# Substitutions in a minibinder against a ParB/Sulfiredoxin domain protein

The target is a ParB/Sulfiredoxin domain-containing protein from Aeromonas.

Target sequence: MPTIEFIKPISPETMIPALAIGIKEGEVETEMVTLQLSKIDQAWRKDRFSYSGLGGMDRKESKIRGVKNWISTYSKVHAPIIYITNNDPKNLFFVDGRHTTAFLTESGYKEAKFIIPSIQLNIILNSFA

Starting binder sequence: KLSKKAQKLIKKLTKLMKKISKLVKSKSKKDRRKAKRLAKKFERLAKKFERLVDATGFNQTLEDYADVFEQFFLRIIIPNGVLQ

In silico complex, binder last:
């Protein structure tokens, strides 16, 4: 499997909804961390409406093909952006990178880099690293 | 590199997200009506942006913003009853 460079999206601190993570409006400080794709997939698949893996209602095959072609061409991709709510890792949500994550998981990658809120670092690492 | 049209839409949609976020928790009828007007504008511009993204070759930054705007609609606008 080819090595993939995970790059920071433009301005991820403006993309995470502060209200959804219990912060008053504003920019959310973020970090890039390595997480296990199987653990992410296990939690994420329970939300069928957002799940972009096999059987998920958000799955768009054209986006899977687009990510595949992009990674095949450039060996790099924007890191997915996730957060949790209610301090409960079972409430995992994506801001961005659902089809990237689905593609990597289905291609047999074990881990990927993710952008997360800095205030959720410990709970996310404990649950998904 | 993003086109000027894409940059303008991103700026408008991002500003709308900020304004709507300030209003969605308010119980004031005035604020709720304003949030509804802004959310309808957000929905219209987000659809316009999605058509622009679909017409453009694959671009990671455009896909990022398309996902951000879609998730804001689904996770902030809809659950707070803004359009009802």

Every structure here, and every gain or loss in binding, is a computational estimate rather than a measurement.

## Contacts from helices 3 and 1

What happens when D67K reverses a charge on the binder's helix 3?

Result: The candidate is predicted to bind more weakly than the parent sequence, meaning the best design so far. Binder Asp67 forms salt bridges with target Lys63 and Arg98, although it also lies near target Asp96. A lysine might suit that one acid, but it would probably be repelled by the two basic neighbours. The candidate cannot be placed reliably on the target, so this is an inference from the old contacts.

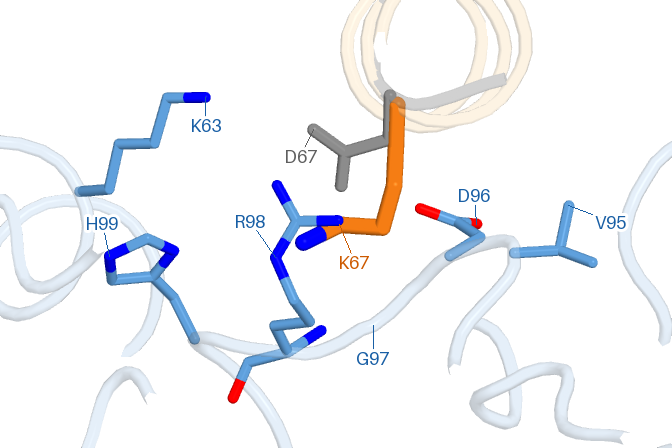
D67K overlaid on the parent's pose, with the old side chain gray, the new one orange, and target residues including Lys63, Asp96 and Arg98 blue. The close-ups each come from a single predicted structure, whose polar contacts are dashed; a bond that most other predictions lack is treated as absent in the text.

How does V68F, a larger hydrophobic side chain on the same helix, fare?

Result: A weaker binder is expected. Binder Val68 rests against target Met15 and Val95, a nonpolar patch that suits a small branched residue. Phenylalanine keeps that character but may be too bulky for the space. Where its ring would sit is uncertain.

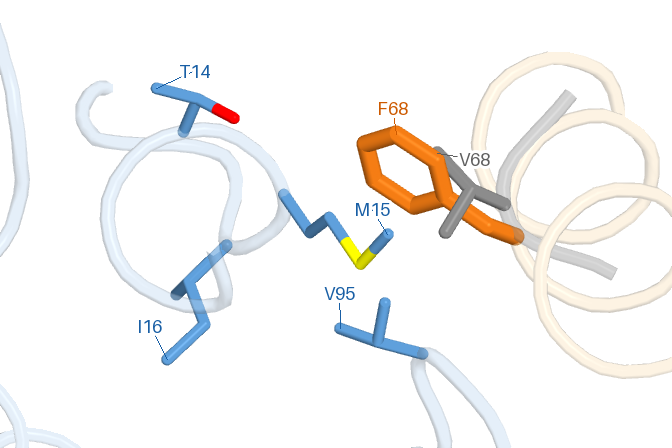
V68F with target Thr14, Met15, Ile16 and Val95.

What about three aromatics together, V24Y on helix 1 with D67Y and R75W on helix 3?

Result: Predicted binding is weaker. In the parent sequence, Val24 only grazes target Leu19, but Asp67 has its two salt bridges, and Arg75 pairs with target Asp47 while lying against target Phe93. Neutral rings cannot replace those charge pairs, which may explain the loss. No dependable bound structure emerges, and the three effects cannot be separated.

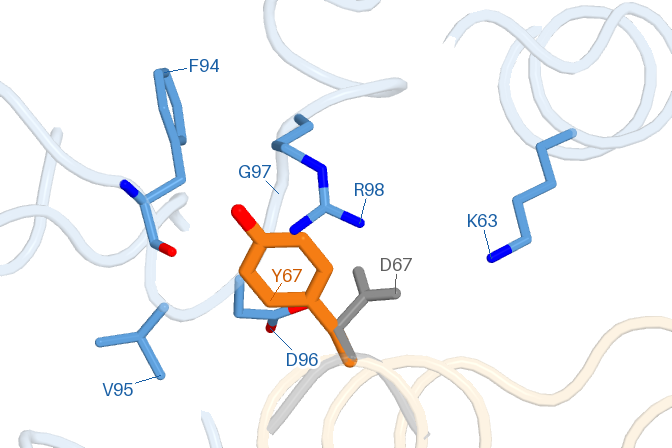
D67Y overlaid on the parent's pose, near target Lys63, Asp96 and Arg98.

Does a single aromatic on helix 1, K18Y, make a difference?

Result: This candidate is expected to be a weaker binder, and its position on the target is unresolved. Binder Lys18 makes only glancing contact with target Glu25, so the contacts offer little explanation.

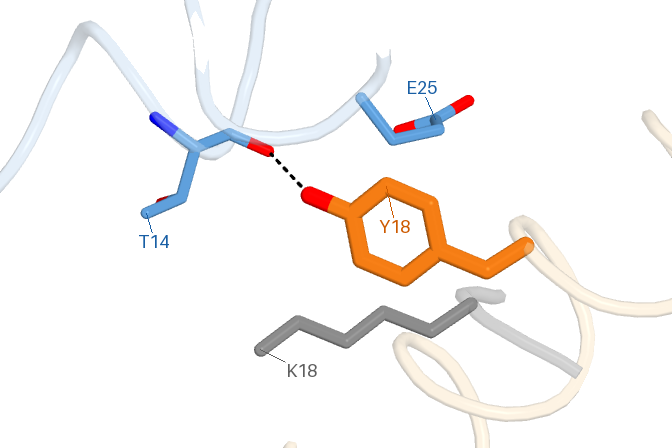
K18Y with target Thr14 and Glu25.

## The loop at position 58 and the helix beyond it

What follows from combining V24T on helix 1, F58M in the loop and Q60L at the start of helix 3?

Result: The combination is predicted to bind more weakly, with no trustworthy placement. Binder Phe58 lies against target Gly66 and Trp70. Binder Gln60 contacts target Trp70, Val77 and His78, and hydrogen bonds to the backbone of that histidine. The candidate gives up both an aromatic ring and a polar amide in this region. Either could matter, as could the threonine.

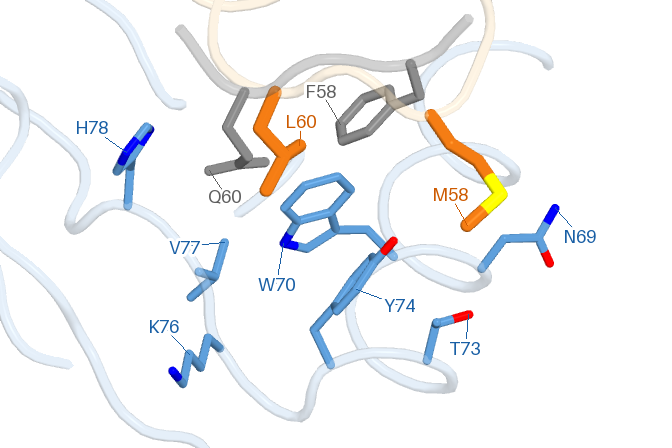
Q60L and F58M near target Trp70, Val77 and His78.

Suppose only the loop changes, with F58P?

Result: Weaker binding is predicted. Glycine has no side chain, so target Gly66 plausibly leaves room for a flat ring beside target Trp70. Proline has far less reach than phenylalanine and also restricts the binder's backbone. Both are possible causes, since the bound geometry is uncertain.

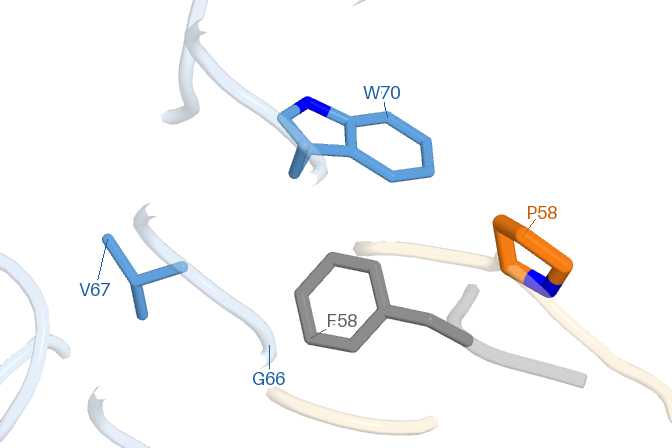
F58P with target Gly66, Val67 and Trp70.

How does helix 3 respond to D67N, Q71F and R75Y together?

Result: The candidate is expected to be a weaker binder and has no well-defined fit. Asparagine keeps roughly the shape of binder Asp67 without its charge, and tyrosine cannot form the salt bridge from binder Arg75 to target Asp47. Binder Gln71 only brushes target Phe94, Val95 and Arg98 in the parent sequence. Lost charge pairing is a reasonable guess, though the new phenylalanine may also contribute.

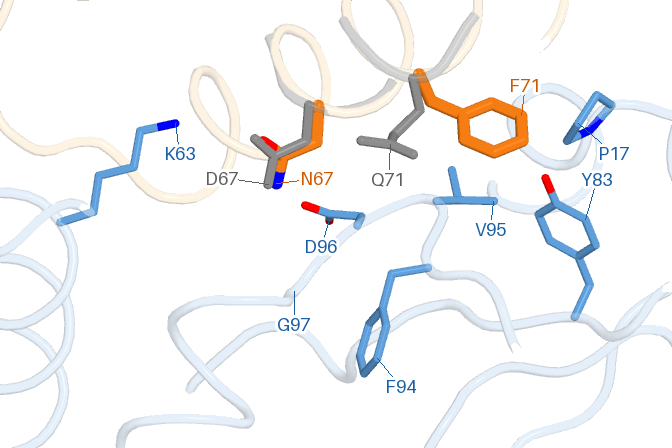
D67N and Q71F overlaid on the parent's pose, near target Lys63, Phe94, Val95 and Asp96.

What does R75P do on its own?

Result: It is predicted to make the binder bind more weakly. Arginine offers a charged tip to target Asp47 and a long flank to target Phe93. Proline supplies neither and tends to disrupt helices. With no reliable complex to inspect, lost contacts cannot be distinguished from a distorted helix.

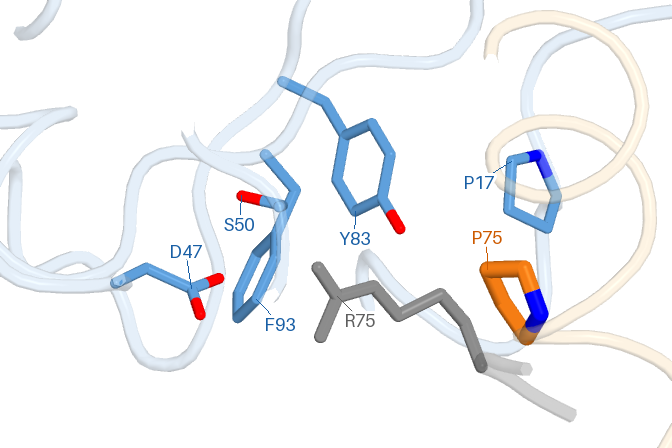
R75P overlaid on the parent's pose, near target Asp47, Tyr83 and Phe93.

Back in the loop, what is the effect of the conservative substitution F58L?

Result: A weaker binder is expected, so the starting design remains the parent sequence. Leucine is hydrophobic and lacks proline's backbone restriction, yet this candidate also finds no convincing placement. Together, the two single substitutions suggest that target Gly66 and Trp70 favor a broad aromatic face.

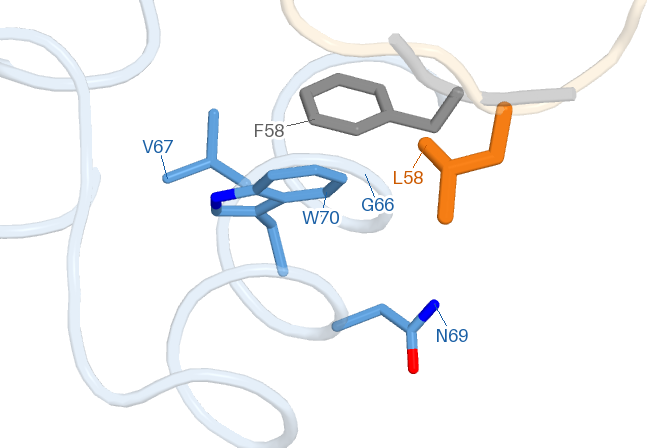
F58L with target Gly66, Val67, Asn69 and Trp70.

## The edge of the interface and the middle of helix 3

What if K18E reverses a charge on helix 1?

Result: The candidate is predicted to bind more tightly and becomes the parent sequence. The faint contact between binder Lys18 and target Glu25 disappears, and Glu18 has no lasting partner on the target. Elsewhere, binder Glu50 takes over the salt bridge to target Lys63 from binder Asp67, which gains a hydrogen bond to the backbone of target Gly97. Binder Val68 loses its packing against target Val95. The benefit may be indirect, as the contacts at position 18 do not explain it.

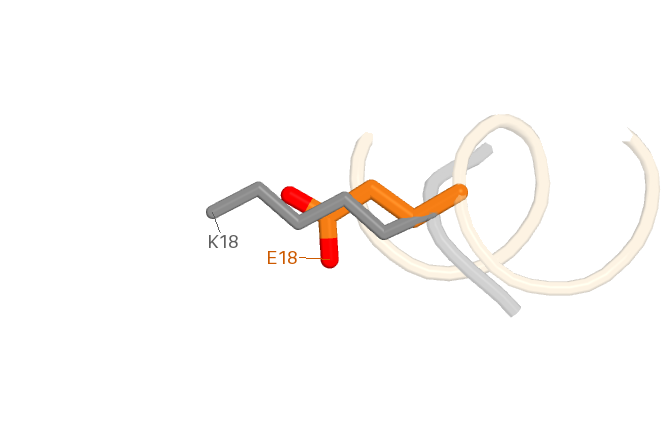
K18E, with no target residue close enough to be drawn.

With Glu18 in place, how does Y65F, which removes one hydroxyl from helix 3, affect the design?

Result: Much weaker binding is predicted, and the binder's placement becomes uncertain. Binder Tyr65 leans on target Met15, a common pairing of aromatic ring and sulfur-containing side chain. Phenylalanine could in principle do the same. The hydroxyl therefore seems important, although no hydrogen bond to the target accounts for this.

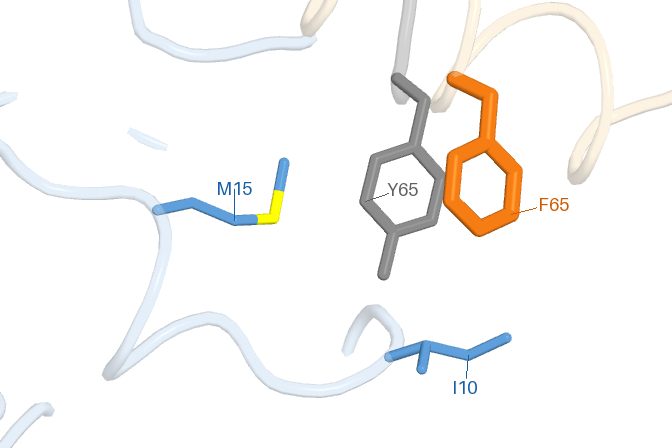
Y65F with target Ile10 and Met15.

What comes of T61Q, Q71D and R75L, spread along helix 3?

Result: This is expected to be a far weaker binder, with no clear bound arrangement. In the parent sequence, Thr61 skims target Ile10 and His78, while Gln71 lightly touches target Ser50, Phe94, Val95 and Arg98. Leucine at 75 cannot pair with target Asp47, and aspartate at 71 could bring a charge close to nonpolar residues. No one substitution can be assigned the loss.

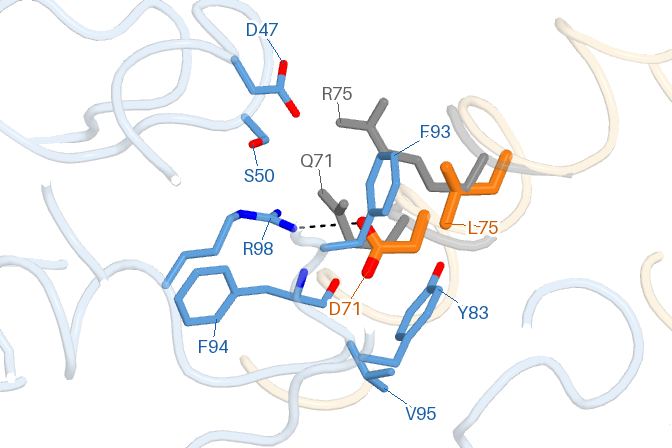
Q71D and R75L near target Asp47, Phe93, Val95 and Arg98.

What happens when D64T exchanges an acid on helix 3 for a small neutral residue?

Result: The candidate is predicted to bind far more tightly, and D64T joins K18E in the parent sequence. Binder Asp64 hydrogen bonds to target His78 but also presses against target Asp96, bringing two negative charges together. Thr64 keeps the bond to His78, adds one to Asp96, and packs against target Met15. Its hydroxyl probably turns a repulsion into an attraction while its methyl group suits the methionine.

Farther along, binder Ile76 gains contact with target Leu19. The improvement comes despite the loss of three binder-to-target links: the salt bridge from Glu50 to Lys63, the hydrogen bond from Asp67 to Gly97, and a backbone hydrogen bond from Val68 to Val95.

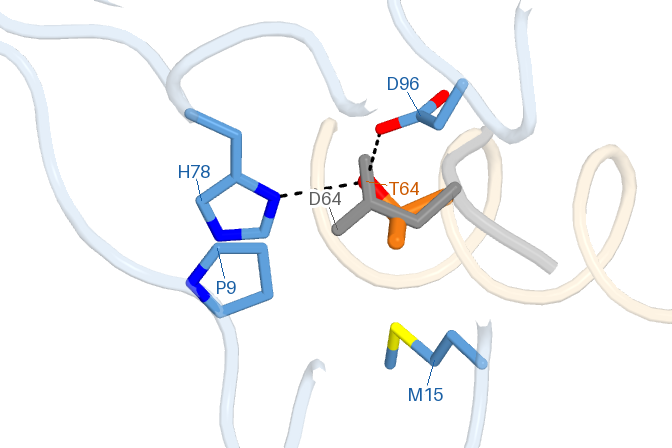
D64T with target Pro9, Met15, His78 and Asp96.

How do E18R and V24I on helix 1 fare alongside N59D in the loop?

Result: A stronger binder is expected, and all three pass into the parent sequence. Their own contacts hardly change. Binder Arg18 has no steady partner on the target, while Ile24 and Asp59, like the residues they replace, only graze target Leu19 and Trp70, respectively. The salt bridge from binder Arg75 to target Asp47, seen in earlier designs, is regained and may help. None of the three can be credited alone, but a negative charge at position 18 is apparently not required.

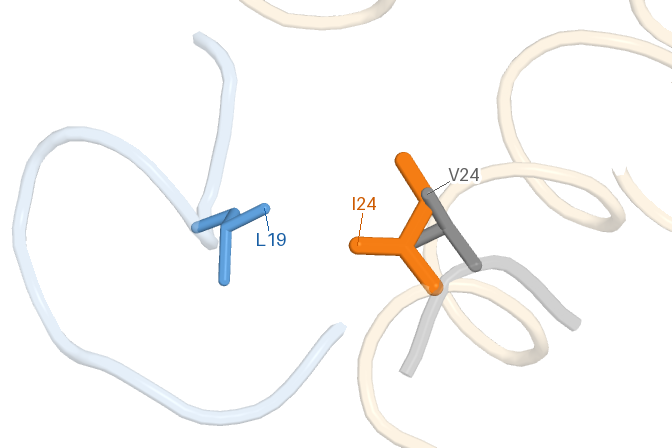
V24I beside target Leu19.

## The glutamines of helix 3

What does the binder make of Q71L, a change from polar to hydrophobic?

Result: It is predicted to bind far more weakly, so Gln71 stays. In the current parent sequence, Gln71 packs against target Val95, and Leu71 does too. That shared contact leaves the large drop unexplained. The amide may better suit the nearby target backbone or surrounding water, but this is conjecture.

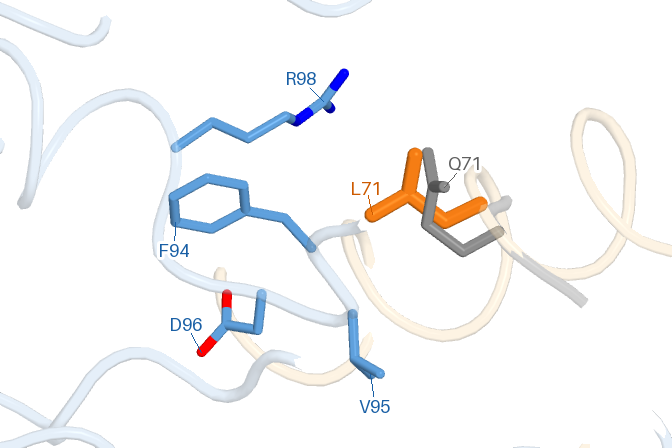
Q71L with target Phe94, Val95, Asp96 and Arg98.

And what does Q60L do when made alone?

Result: The candidate is expected to be a weaker binder and is not kept. Binder Leu60 preserves the packing against target Trp70, Val77 and His78, but loses the hydrogen bond to the His78 backbone. Because the packing partners are unchanged, that bond is the likeliest reason glutamine is favored.

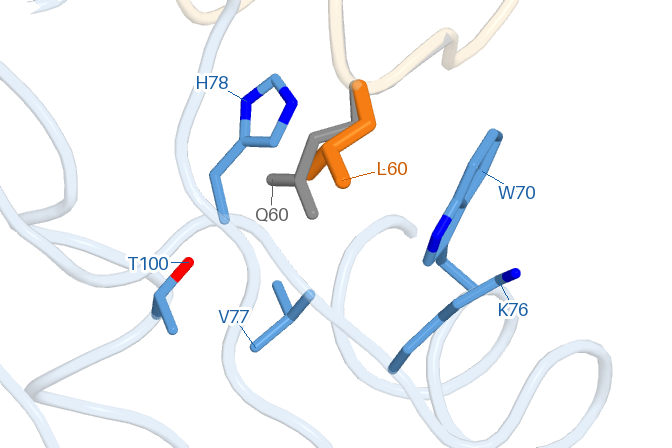
Q60L near target Trp70, Val77 and His78.

## The interface as a whole

The best design carries K18R, V24I, N59D and D64T relative to the start. It is predicted to bind far more tightly than the starting binder, and its interface is modelled with confidence.

Final binder sequence: KLSKKAQKLIKKLTKLMRKISKLIKSKSKKDRRKAKRLAKKFERLAKKFERLVDATGFDQTLETYADVFEQFFLRIIIPNGVLQ

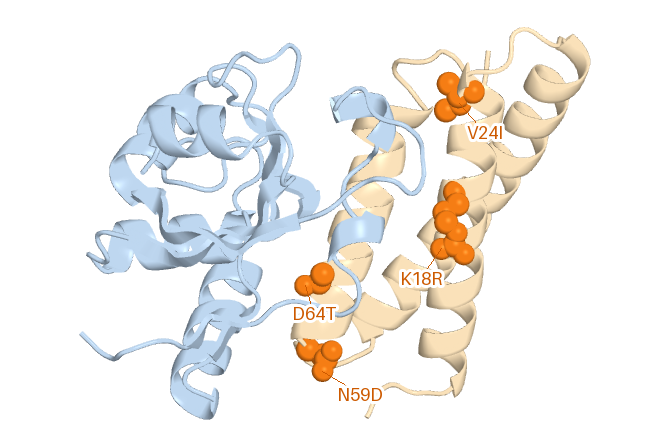
The final complex, with the target pale blue, the binder pale orange, and side chains that differ from the start as orange spheres.

The predictions favor an interface carried by helix 3 and the loop before it. The clearest preference is at binder position 64, for a small neutral side chain such as threonine that hydrogen bonds to target His78 and Asp96 while touching target Pro9 and Met15. Nearby, they favor an aromatic ring at 58 against target Gly66, Val67 and Trp70, and a glutamine at 60 that reaches the backbone of target His78.

Around target Met15 and Val95, the preferred binder residues are tyrosine at 65, a compact valine at 68 and glutamine at 71. Charge pairs flank this patch: binder Glu63 meets target Lys63, binder Asp67 and Glu70 meet target Arg98, and binder Arg75 meets target Asp47. Binder Lys25 and Ile76 cover target Leu19, though these two, like Glu63 and Glu70, are never varied.

The predictions argue against an acid at 64, a positive charge at 67, a bulky ring at 68, and proline at 58 or 75. They also disfavor stripping the polar groups from binder Gln60, Tyr65 or Gln71, even where a hydrophobic replacement looks able to pack just as well.